# Mutations in an antibody Fv directed at PurS

The target was PurS, an archaeal subunit of the purine biosynthesis enzyme phosphoribosylformylglycinamidine synthase.

Target sequence: MLKATIIVKLKEGVDDPEGKTIKHSLELLNFEGIKEVKVAKLYEIYLDLSLEDGKKEVEEMIKKLLVNPIIHDYEFRVEEI

Starting Fv: VH: QVQLQESGAEVMKPGASVKISCKATGYGFTPFFMEWMKQRPGGGLEYIGEIFLVYGEAYYNEKFKGKATFTADTSSNTAYMQLSSLTSEDSAVYYCARVLNGREYWGQGTTLTVSS VL: DIELTQSPATLSVTPGDSVSLSCRASQSISDYLHWYQQKSHEPPRLLIKYASTRASGIPSRFSGSGSGTDFTLSINSVETEDFGMYFCGQTFLFPYTFGGGTKLEIK

Here is the predicted structure of the unmutated complex.
């Protein structure tokens, strides 16, 4: 059993429409002093694969779906559990 | 630009403890993982372990359990490694490193000298 | 722990020579083998990742090959800036490990 942990954030300077929408909604709810809201994603993916196959599959998941290298920064780890 | 800045060189006596810091600076991104390595004179590199900063979970090479302790202060973007019960075998250069977007970044190294 | 054995320990060459450095793993590590260059008083620099992929900014004279247990770093036409230490390292299985290094020195 493998656990992949993948953290994906927008690069510095990339527009964050979800963060902006959340900030606006919080201001409409009368929260004050909000300077910025930034949103990130953390994926925990559990795999029933060998260590070799699981590492390869996670890298393909990142490349094909989870991360857009133009707008995202990411870090990841794959561990046996 | 991502940079890892380590604390300065240390000279310590046997039996003491030391805490080495590694501060991530540059382009707006807080580290989620930090790795630690030891390099003795003669060039041999050893992986000490890593800390997963999001959960505060540390993973140690069995060889360094009881010797090294990882902590972090995410508000200051700083990871720490404490080495306890120092001996001459702990004299080495210590590196922190991280992988961001598939790229490796290394600190400049912290030289530790343990002598009486 | 996975042991990485590098050979030769020292390689003395003249600029313009082509060389190959060997790294052997004690068990299969697939292609999770990386090559590093280290100059005096500097941290290691990643040259080749995943056995054969050059890291960003690394000159094309550096190439890597191998899979499983036997890996090779090749430097075509060594330049004076290439002299230094070379390490292999594996990220297949924790704890990650490094080879003992190969010193590339001027003849």

The site combined a sheet surface, including Ile7 and the strand from Asp73 to Glu79, with a highly charged helix running through Leu51, Glu52, Lys55, Lys56 and Glu59. Heavy-chain residues carry the prefix H:, light-chain residues L:, and target residues none; numbering is sequential along each chain. Every structure and binding effect described here was predicted by computation, not measured. Each variant was compared with the parent sequence, meaning the best design up to that point.

## H:Phe32 to Tyr, H:Phe33 to Val, H:Glu50 to Pro

With tyrosine in place of H:Phe32, valine in place of H:Phe33 and proline in place of H:Glu50, the variant underperformed in silico and could not be placed reliably. The phenylalanines had covered the sheet around Ile7 and Glu75, while the glutamate formed a salt bridge with Arg77. Lost surface or lost charge could have been responsible.

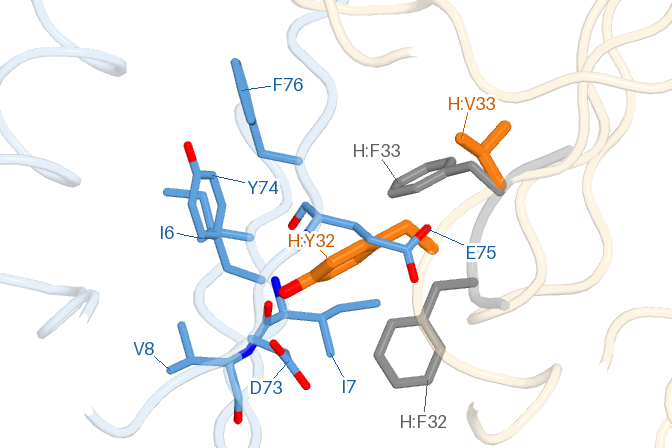
Valine at H:33 and tyrosine at H:32, overlaid on the parent pose near Ile7, Glu75 and Phe76, with old side chains gray, new ones orange and target residues blue. Each close-up shows one of several predicted models, with close polar atoms joined by dashes; the discussion ignores those that don't recur across predictions.

## L:Ser30 to Asn

Asparagine in place of L:Ser30 was predicted to be harmful. The serine in CDR-L1 had hydrogen-bonded to Glu52, and the variant had no dependable pose. Asparagine can also donate hydrogen bonds, but its longer side chain may have fitted poorly against the helix.

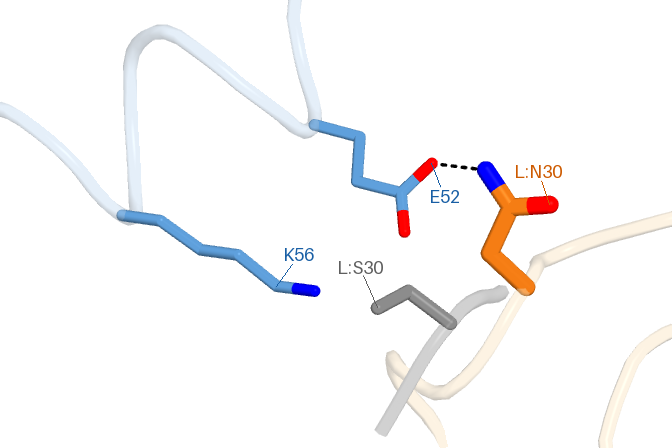
Asparagine at L:30 beside Glu52 and Lys56.

## H:Tyr27 to Thr, L:Phe92 to Val

Predicted affinity decreased with threonine in place of H:Tyr27 and valine in place of L:Phe92. The tyrosine had hydrogen-bonded to the Glu12 backbone, and the phenylalanine had rested against Leu51 and Glu52. No clear pose emerged; either short, branched replacement might have failed to reach its partner.

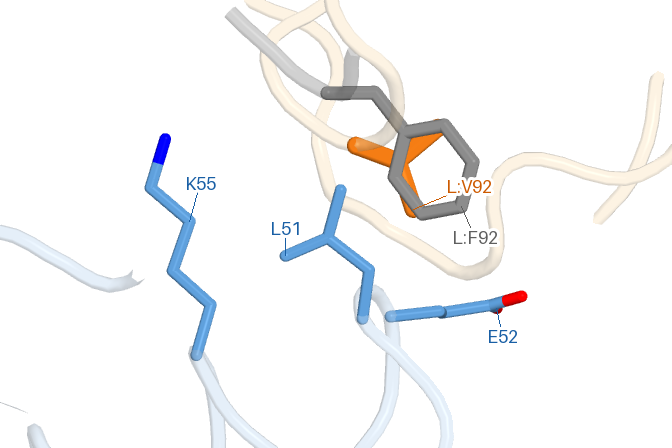
Valine at L:92 with Leu51, Glu52 and Lys55.

## H:Gly28 to Ala

A variant with alanine in place of H:Gly28 came out behind in the prediction, its placement uncertain. This CDR-H1 glycine had only grazed Glu12, so the contacts did not explain the result.

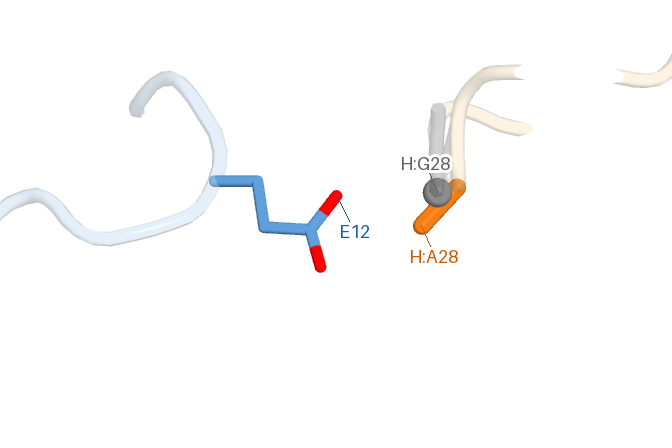
Alanine at H:28 near Glu12.

## H:Phe32 to Asn, L:Phe92 to Leu

Asparagine in place of H:Phe32, together with leucine in place of L:Phe92, greatly outperformed the parent in silico. The asparagine gave up the ring's contact with Lys9 but kept Ile7 and the backbone hydrogen bond to Glu75, and added a side-chain hydrogen bond to that glutamate. The leucine preserved the contacts with Leu51, Glu52 and Lys55.

Elsewhere, H:Val54 met Ile7, H:Tyr55 met Thr5 and L:Ser30 bonded to Lys56, although H:Phe33 lost its backbone bond to Glu75. An amide plausibly suited the carboxylate better than a ring, but neither mutation was tested alone. Both entered the parent sequence.

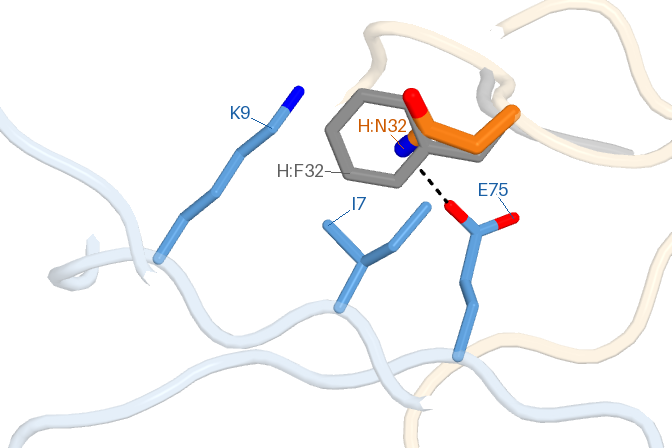
Asparagine at H:32 among Ile7, Lys9 and Glu75.

## L:Tyr32 to Arg

Arginine in place of L:Tyr32 sharply decreased predicted affinity and left the pose unresolved. The tyrosine had lain against Glu52, Lys55 and Lys56, with hydrogen bonds that included the Glu52 backbone. Arginine probably sacrificed that flat fit while bringing positive charge close to the lysines.

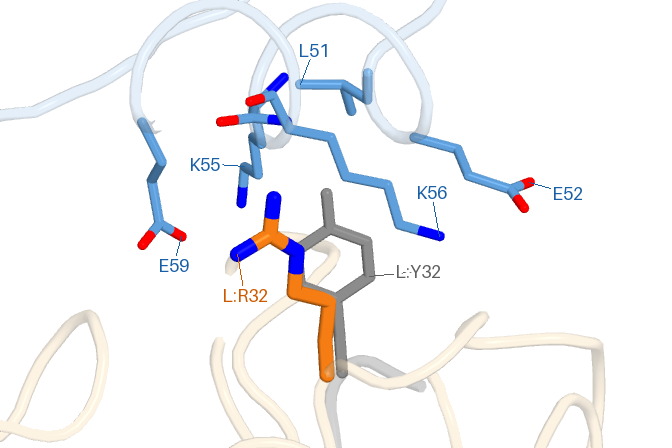
Arginine at L:32, overlaid on the parent pose beside Glu52, Lys55 and Lys56.

## L:Leu92 to Gly

Glycine in place of L:Leu92 was predicted to be very harmful, and no credible complex was obtained. Glycine could in principle retain the backbone bond to Lys55, but had no side chain to cover Leu51 and Glu52. This suggested that CDR-L3 needed hydrophobic bulk here.

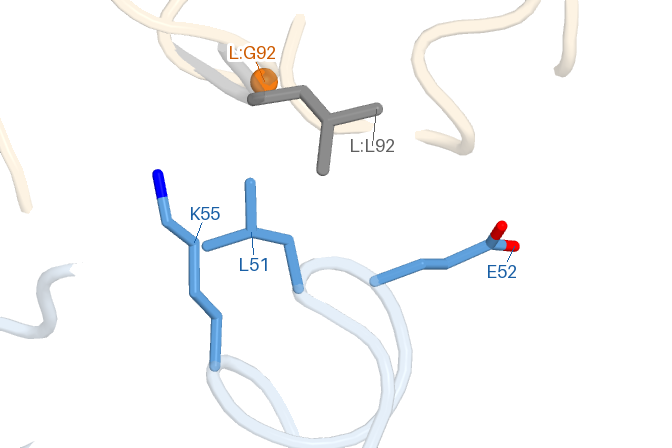
Glycine at L:92, overlaid on the parent pose near Leu51, Glu52 and Lys55.

## H:Asn32 to Phe, H:Asn101 to Lys

With phenylalanine in place of H:Asn32 and lysine in place of H:Asn101, the variant fell far behind in the prediction and lacked a reliable pose. The reversion removed the amide that bonded to Glu75. In CDR-H3, H:Asn101 had hydrogen-bonded to Asp73 and the Tyr74 backbone. Lysine could attract the aspartate, yet may have been too long for this close arrangement.

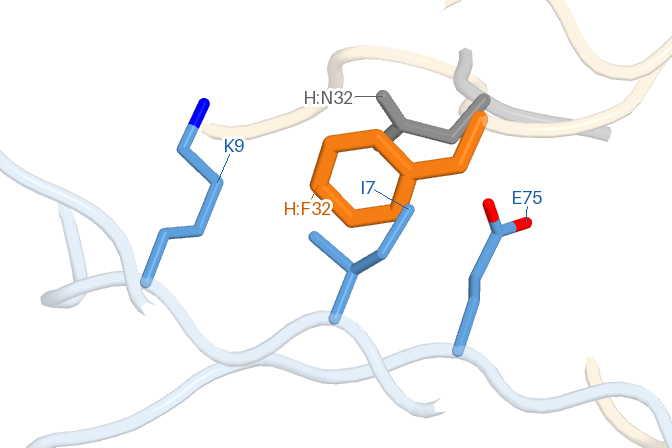
Phenylalanine at H:32 with Ile7, Lys9 and Glu75.

## H:Tyr55 to Gln, L:Asp31 to Arg, L:Tyr32 to Glu

Glutamine in place of H:Tyr55, arginine in place of L:Asp31 and glutamate in place of L:Tyr32 underperformed badly in silico. H:Tyr55 had reached Thr5 and Glu44, L:Asp31 had paired with Lys56, and L:Tyr32 had covered the helix. Charge reversal beside Lys56 and the loss of the rings were all plausible causes; no trustworthy pose remained to examine.

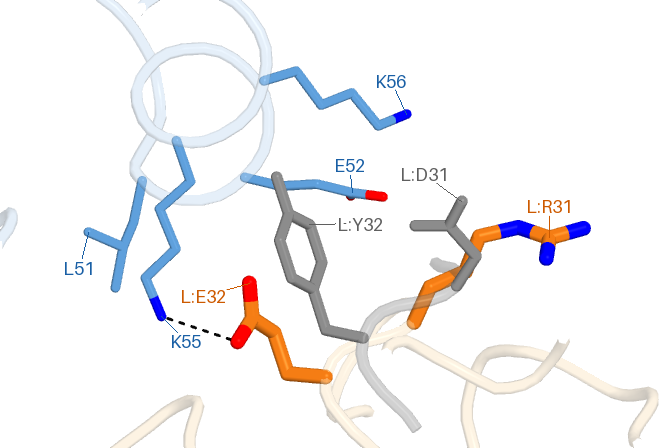
Glutamate at L:32 and arginine at L:31 facing Glu52, Lys55 and Lys56.

## H:Leu100 to Gly, H:Asn101 to Gln, L:Asp31 to Leu

Predicted affinity dropped steeply with glycine in place of H:Leu100, glutamine in place of H:Asn101 and leucine in place of L:Asp31. The pose was undetermined. H:Leu100 had only skimmed the strand, but glycine may have loosened the loop, while glutamine's extra methylene could have displaced the amide from Asp73 and Tyr74. Leucine could not keep the salt bridge to Lys56.

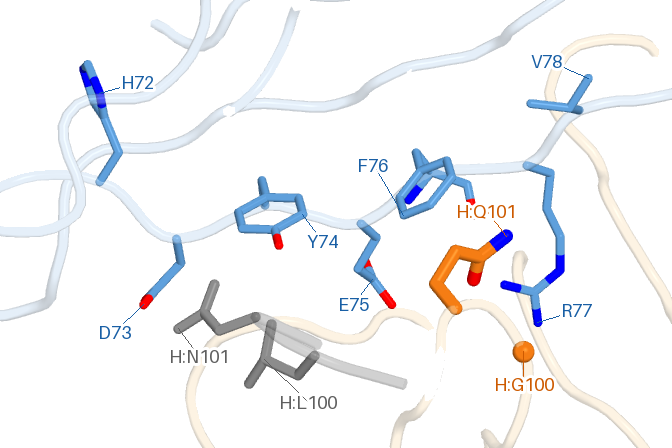
Glutamine at H:101 and glycine at H:100, overlaid on the parent pose along Asp73, Tyr74 and Glu75.

## H:Glu50 to Ala

Alanine in place of H:Glu50 came out far behind in the prediction, with no settled binding arrangement. This lone mutation deleted a CDR-H2 carboxylate paired with Arg77, suggesting that the salt bridge was important to the modelled interface.

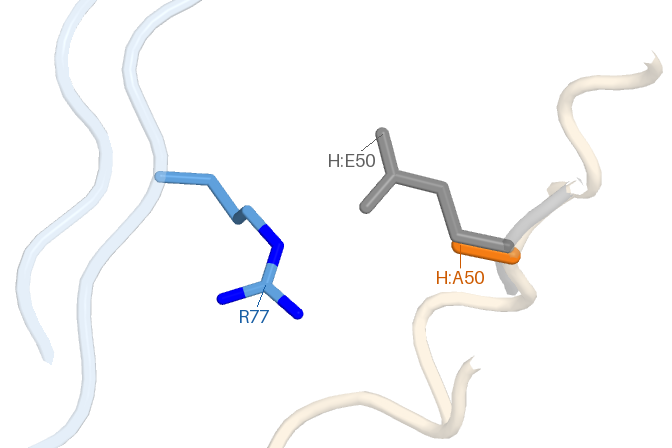
Alanine at H:50, overlaid on the parent pose opposite Arg77.

## H:Leu100 to Ile, L:Tyr32 to Phe

Isoleucine in place of H:Leu100 and phenylalanine in place of L:Tyr32 were together predicted to be harmful. Isoleucine made firmer contact with Glu75, and phenylalanine still covered the helix but lost the tyrosine's hydrogen bonds. CDR-H1 gained contacts with Asp73 and Lys38, while H:Asn32 lost its backbone bond to Glu75. The added contacts apparently did not repay the missing hydrogen bonds.

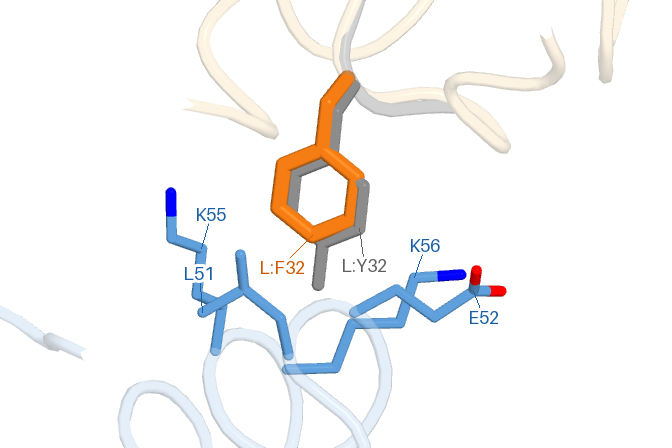
Phenylalanine at L:32 against Glu52, Lys55 and Lys56.

## H:Gly28 to Thr, H:Arg98 to Pro, L:Leu92 to Gly

Combining threonine in place of H:Gly28, proline in place of H:Arg98 and glycine in place of L:Leu92 greatly decreased predicted affinity. No convincing pose was found. Position H:28 had been peripheral, whereas proline removed a salt bridge to Glu75. Because the glycine had already been very unfavorable alone, little could be inferred about the other mutations.

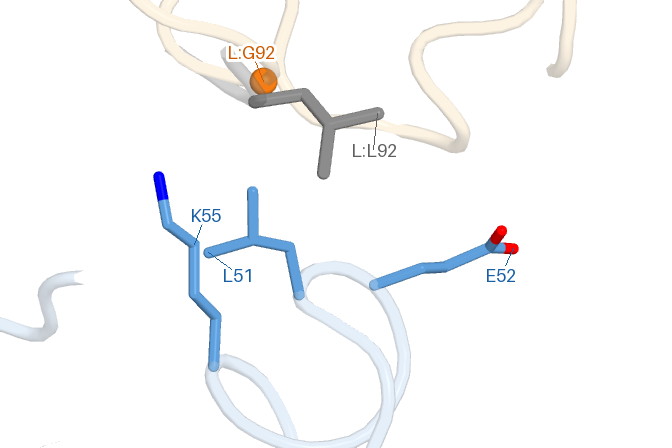
Glycine at L:92, overlaid on the parent pose beside Leu51, Glu52 and Lys55.

## H:Thr30 to Tyr, H:Pro31 to Lys, H:Glu35 to Gln

Tyrosine in place of H:Thr30, lysine in place of H:Pro31 and glutamine in place of H:Glu35 strongly underperformed in silico, leaving the Fv's position doubtful. The threonine and proline had been marginal neighbors of Glu75, but H:Glu35 had formed a salt bridge with Arg77. Neutralizing it, or reshaping CDR-H1 with larger residues, could have accounted for the decline.

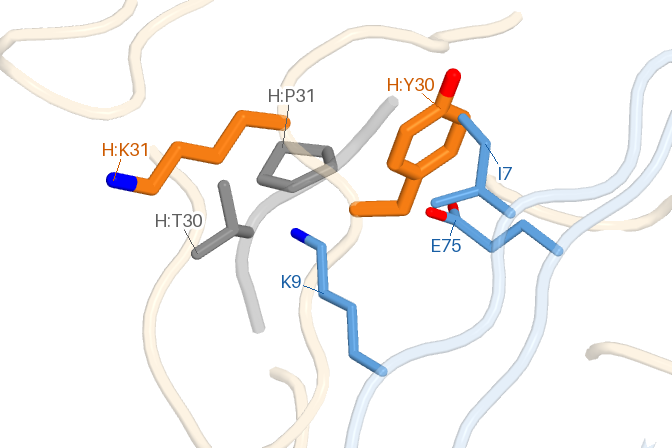
Tyrosine at H:30 and lysine at H:31, overlaid on the parent pose near Ile7, Lys9 and Glu75.

## H:Gly28 to Ser, H:Thr30 to Ser, L:Thr91 to Pro

Serine in place of both H:Gly28 and H:Thr30, with proline in place of L:Thr91, was predicted to be helpful. H:Ser28 made no lasting target contact, H:Ser30 only brushed Glu75, and the proline kept the backbone hydrogen bond to Lys55. The contacts offered no explanation, although proline may have stiffened CDR-L3 in a useful shape. This variant became the parent sequence.

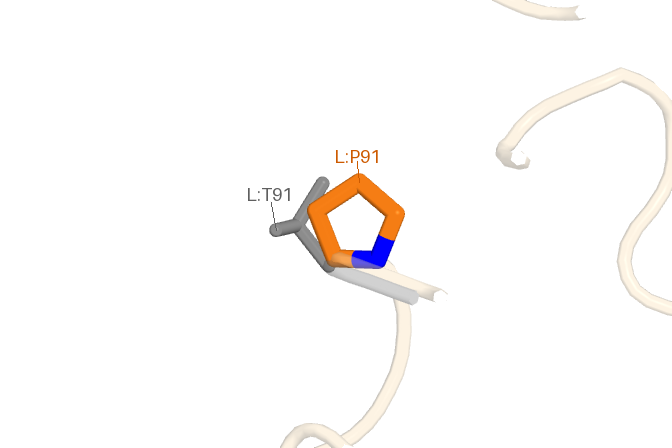
Proline at L:91, with no target residue close enough to be drawn.

## H:Tyr27 to Phe, H:Pro31 to Gly, H:Asn32 to Asp

The variant with phenylalanine in place of H:Tyr27, glycine in place of H:Pro31 and aspartate in place of H:Asn32 came out far behind in the prediction. Positions H:27 and H:31 remained marginal contacts. The aspartate gained a salt bridge with Lys9, but set a negative charge beside Glu75, where asparagine had hydrogen-bonded. H:Phe29 also lost contact with Asp73 through Glu75, while H:Phe52 gained Thr5 and Ile7. Repulsion and a rearranged loop may have outweighed these gains.

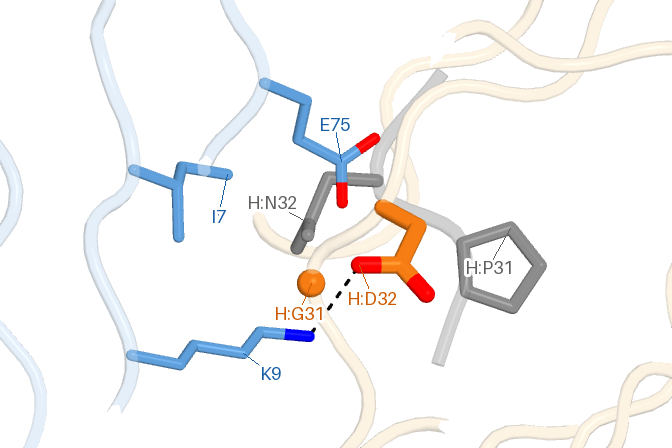
Aspartate at H:32 and glycine at H:31 with Ile7, Lys9 and Glu75.

## H:Phe52 to Tyr, H:Asn101 to Thr, L:Tyr32 to Leu

Tyrosine in place of H:Phe52, threonine in place of H:Asn101 and leucine in place of L:Tyr32 were predicted to be highly harmful, and gave no secure pose. H:Phe52 had rested against Arg77 and Glu79. Its added hydroxyl could not be judged separately, since the variant also lost the amide facing Asp73 and Tyr74 and the tyrosine facing the helix.

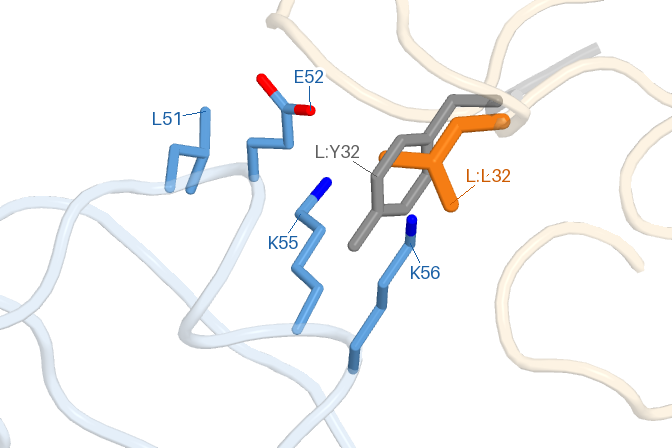
Leucine at L:32, overlaid on the parent pose near Glu52, Lys55 and Lys56.

## H:Phe29 to Arg

Predicted affinity increased with arginine in place of H:Phe29. The phenylalanine had contacted Lys9 and Asp73 through Glu75, whereas arginine only grazed Glu12 and formed no salt bridge. However, H:Tyr27 regained its hydrogen bond to the Glu12 backbone, and H:Asn32 and H:Leu100 settled against Glu75. Removing the ring may have let these residues fit better, with the positive charge perhaps suiting the acidic surroundings. The mutation was kept.

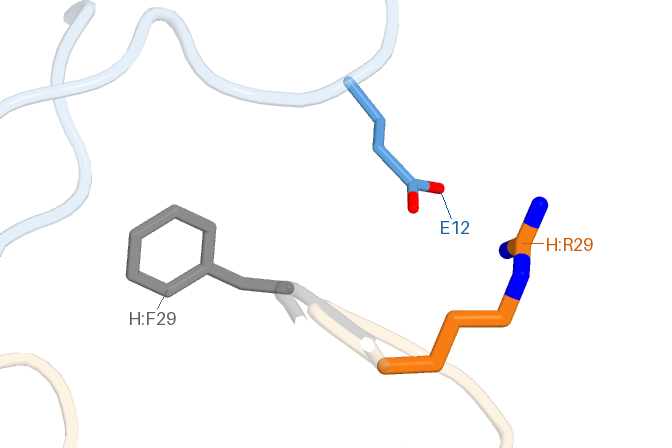
Arginine at H:29 near Glu12, with the previous binder overlaid on the new pose.

## The resulting design

The best design carried H:Ser28, H:Arg29, H:Ser30, H:Asn32, L:Pro91 and L:Leu92. It far outperformed the starting Fv in silico, and its interface was predicted with confidence.

Final Fv: VH: QVQLQESGAEVMKPGASVKISCKATGYSRSPNFMEWMKQRPGGGLEYIGEIFLVYGEAYYNEKFKGKATFTADTSSNTAYMQLSSLTSEDSAVYYCARVLNGREYWGQGTTLTVSS VL: DIELTQSPATLSVTPGDSVSLSCRASQSISDYLHWYQQKSHEPPRLLIKYASTRASGIPSRFSGSGSGTDFTLSINSVETEDFGMYFCGQPLLFPYTFGGGTKLEIK

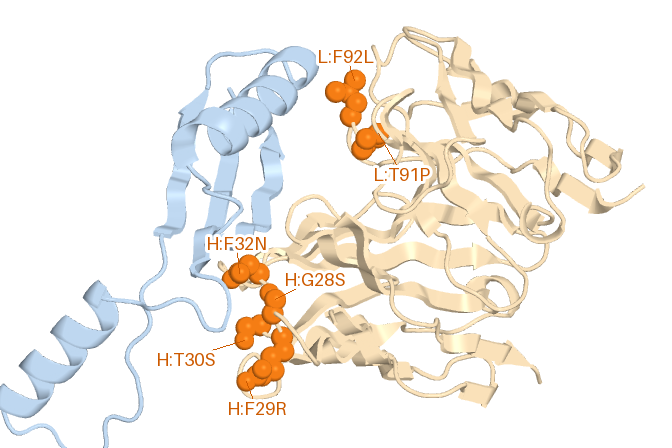
The final complex, with the target pale blue, the binder pale orange and side chains that differ from the start as orange spheres.

## What the predictions favored against PurS

On the sheet, the predictions favored complementary charges and compact amides. Arg77 was met by the carboxylates of H:Glu50 and H:Glu35, and Glu75 by H:Arg98 and the neutral H:Asn32. H:Asn101 bonded to Asp73 and the Tyr74 backbone; every variant replacing it fell far behind, though each carried other mutations. H:Phe33, H:Phe52, H:Val54 and H:Tyr55 covered the surrounding surface.

On the helix, they favored a small hydroxyl side chain at L:30, an acid at L:31 facing Lys56, and tyrosine at L:32 for both its ring and its hydrogen bonds. Leu51 was best served by a sizeable hydrophobic residue at L:92, leucine in the best design.

The changes to avoid, by these predictions, were removing the acid at H:50, stripping the side chain from L:92, replacing L:Tyr32 and, less certainly, placing an acid beside Glu75. The clearest room for change lay at H:28 to H:30, although even there the outcome depended on the substitution, and direct contacts were a poor guide to it.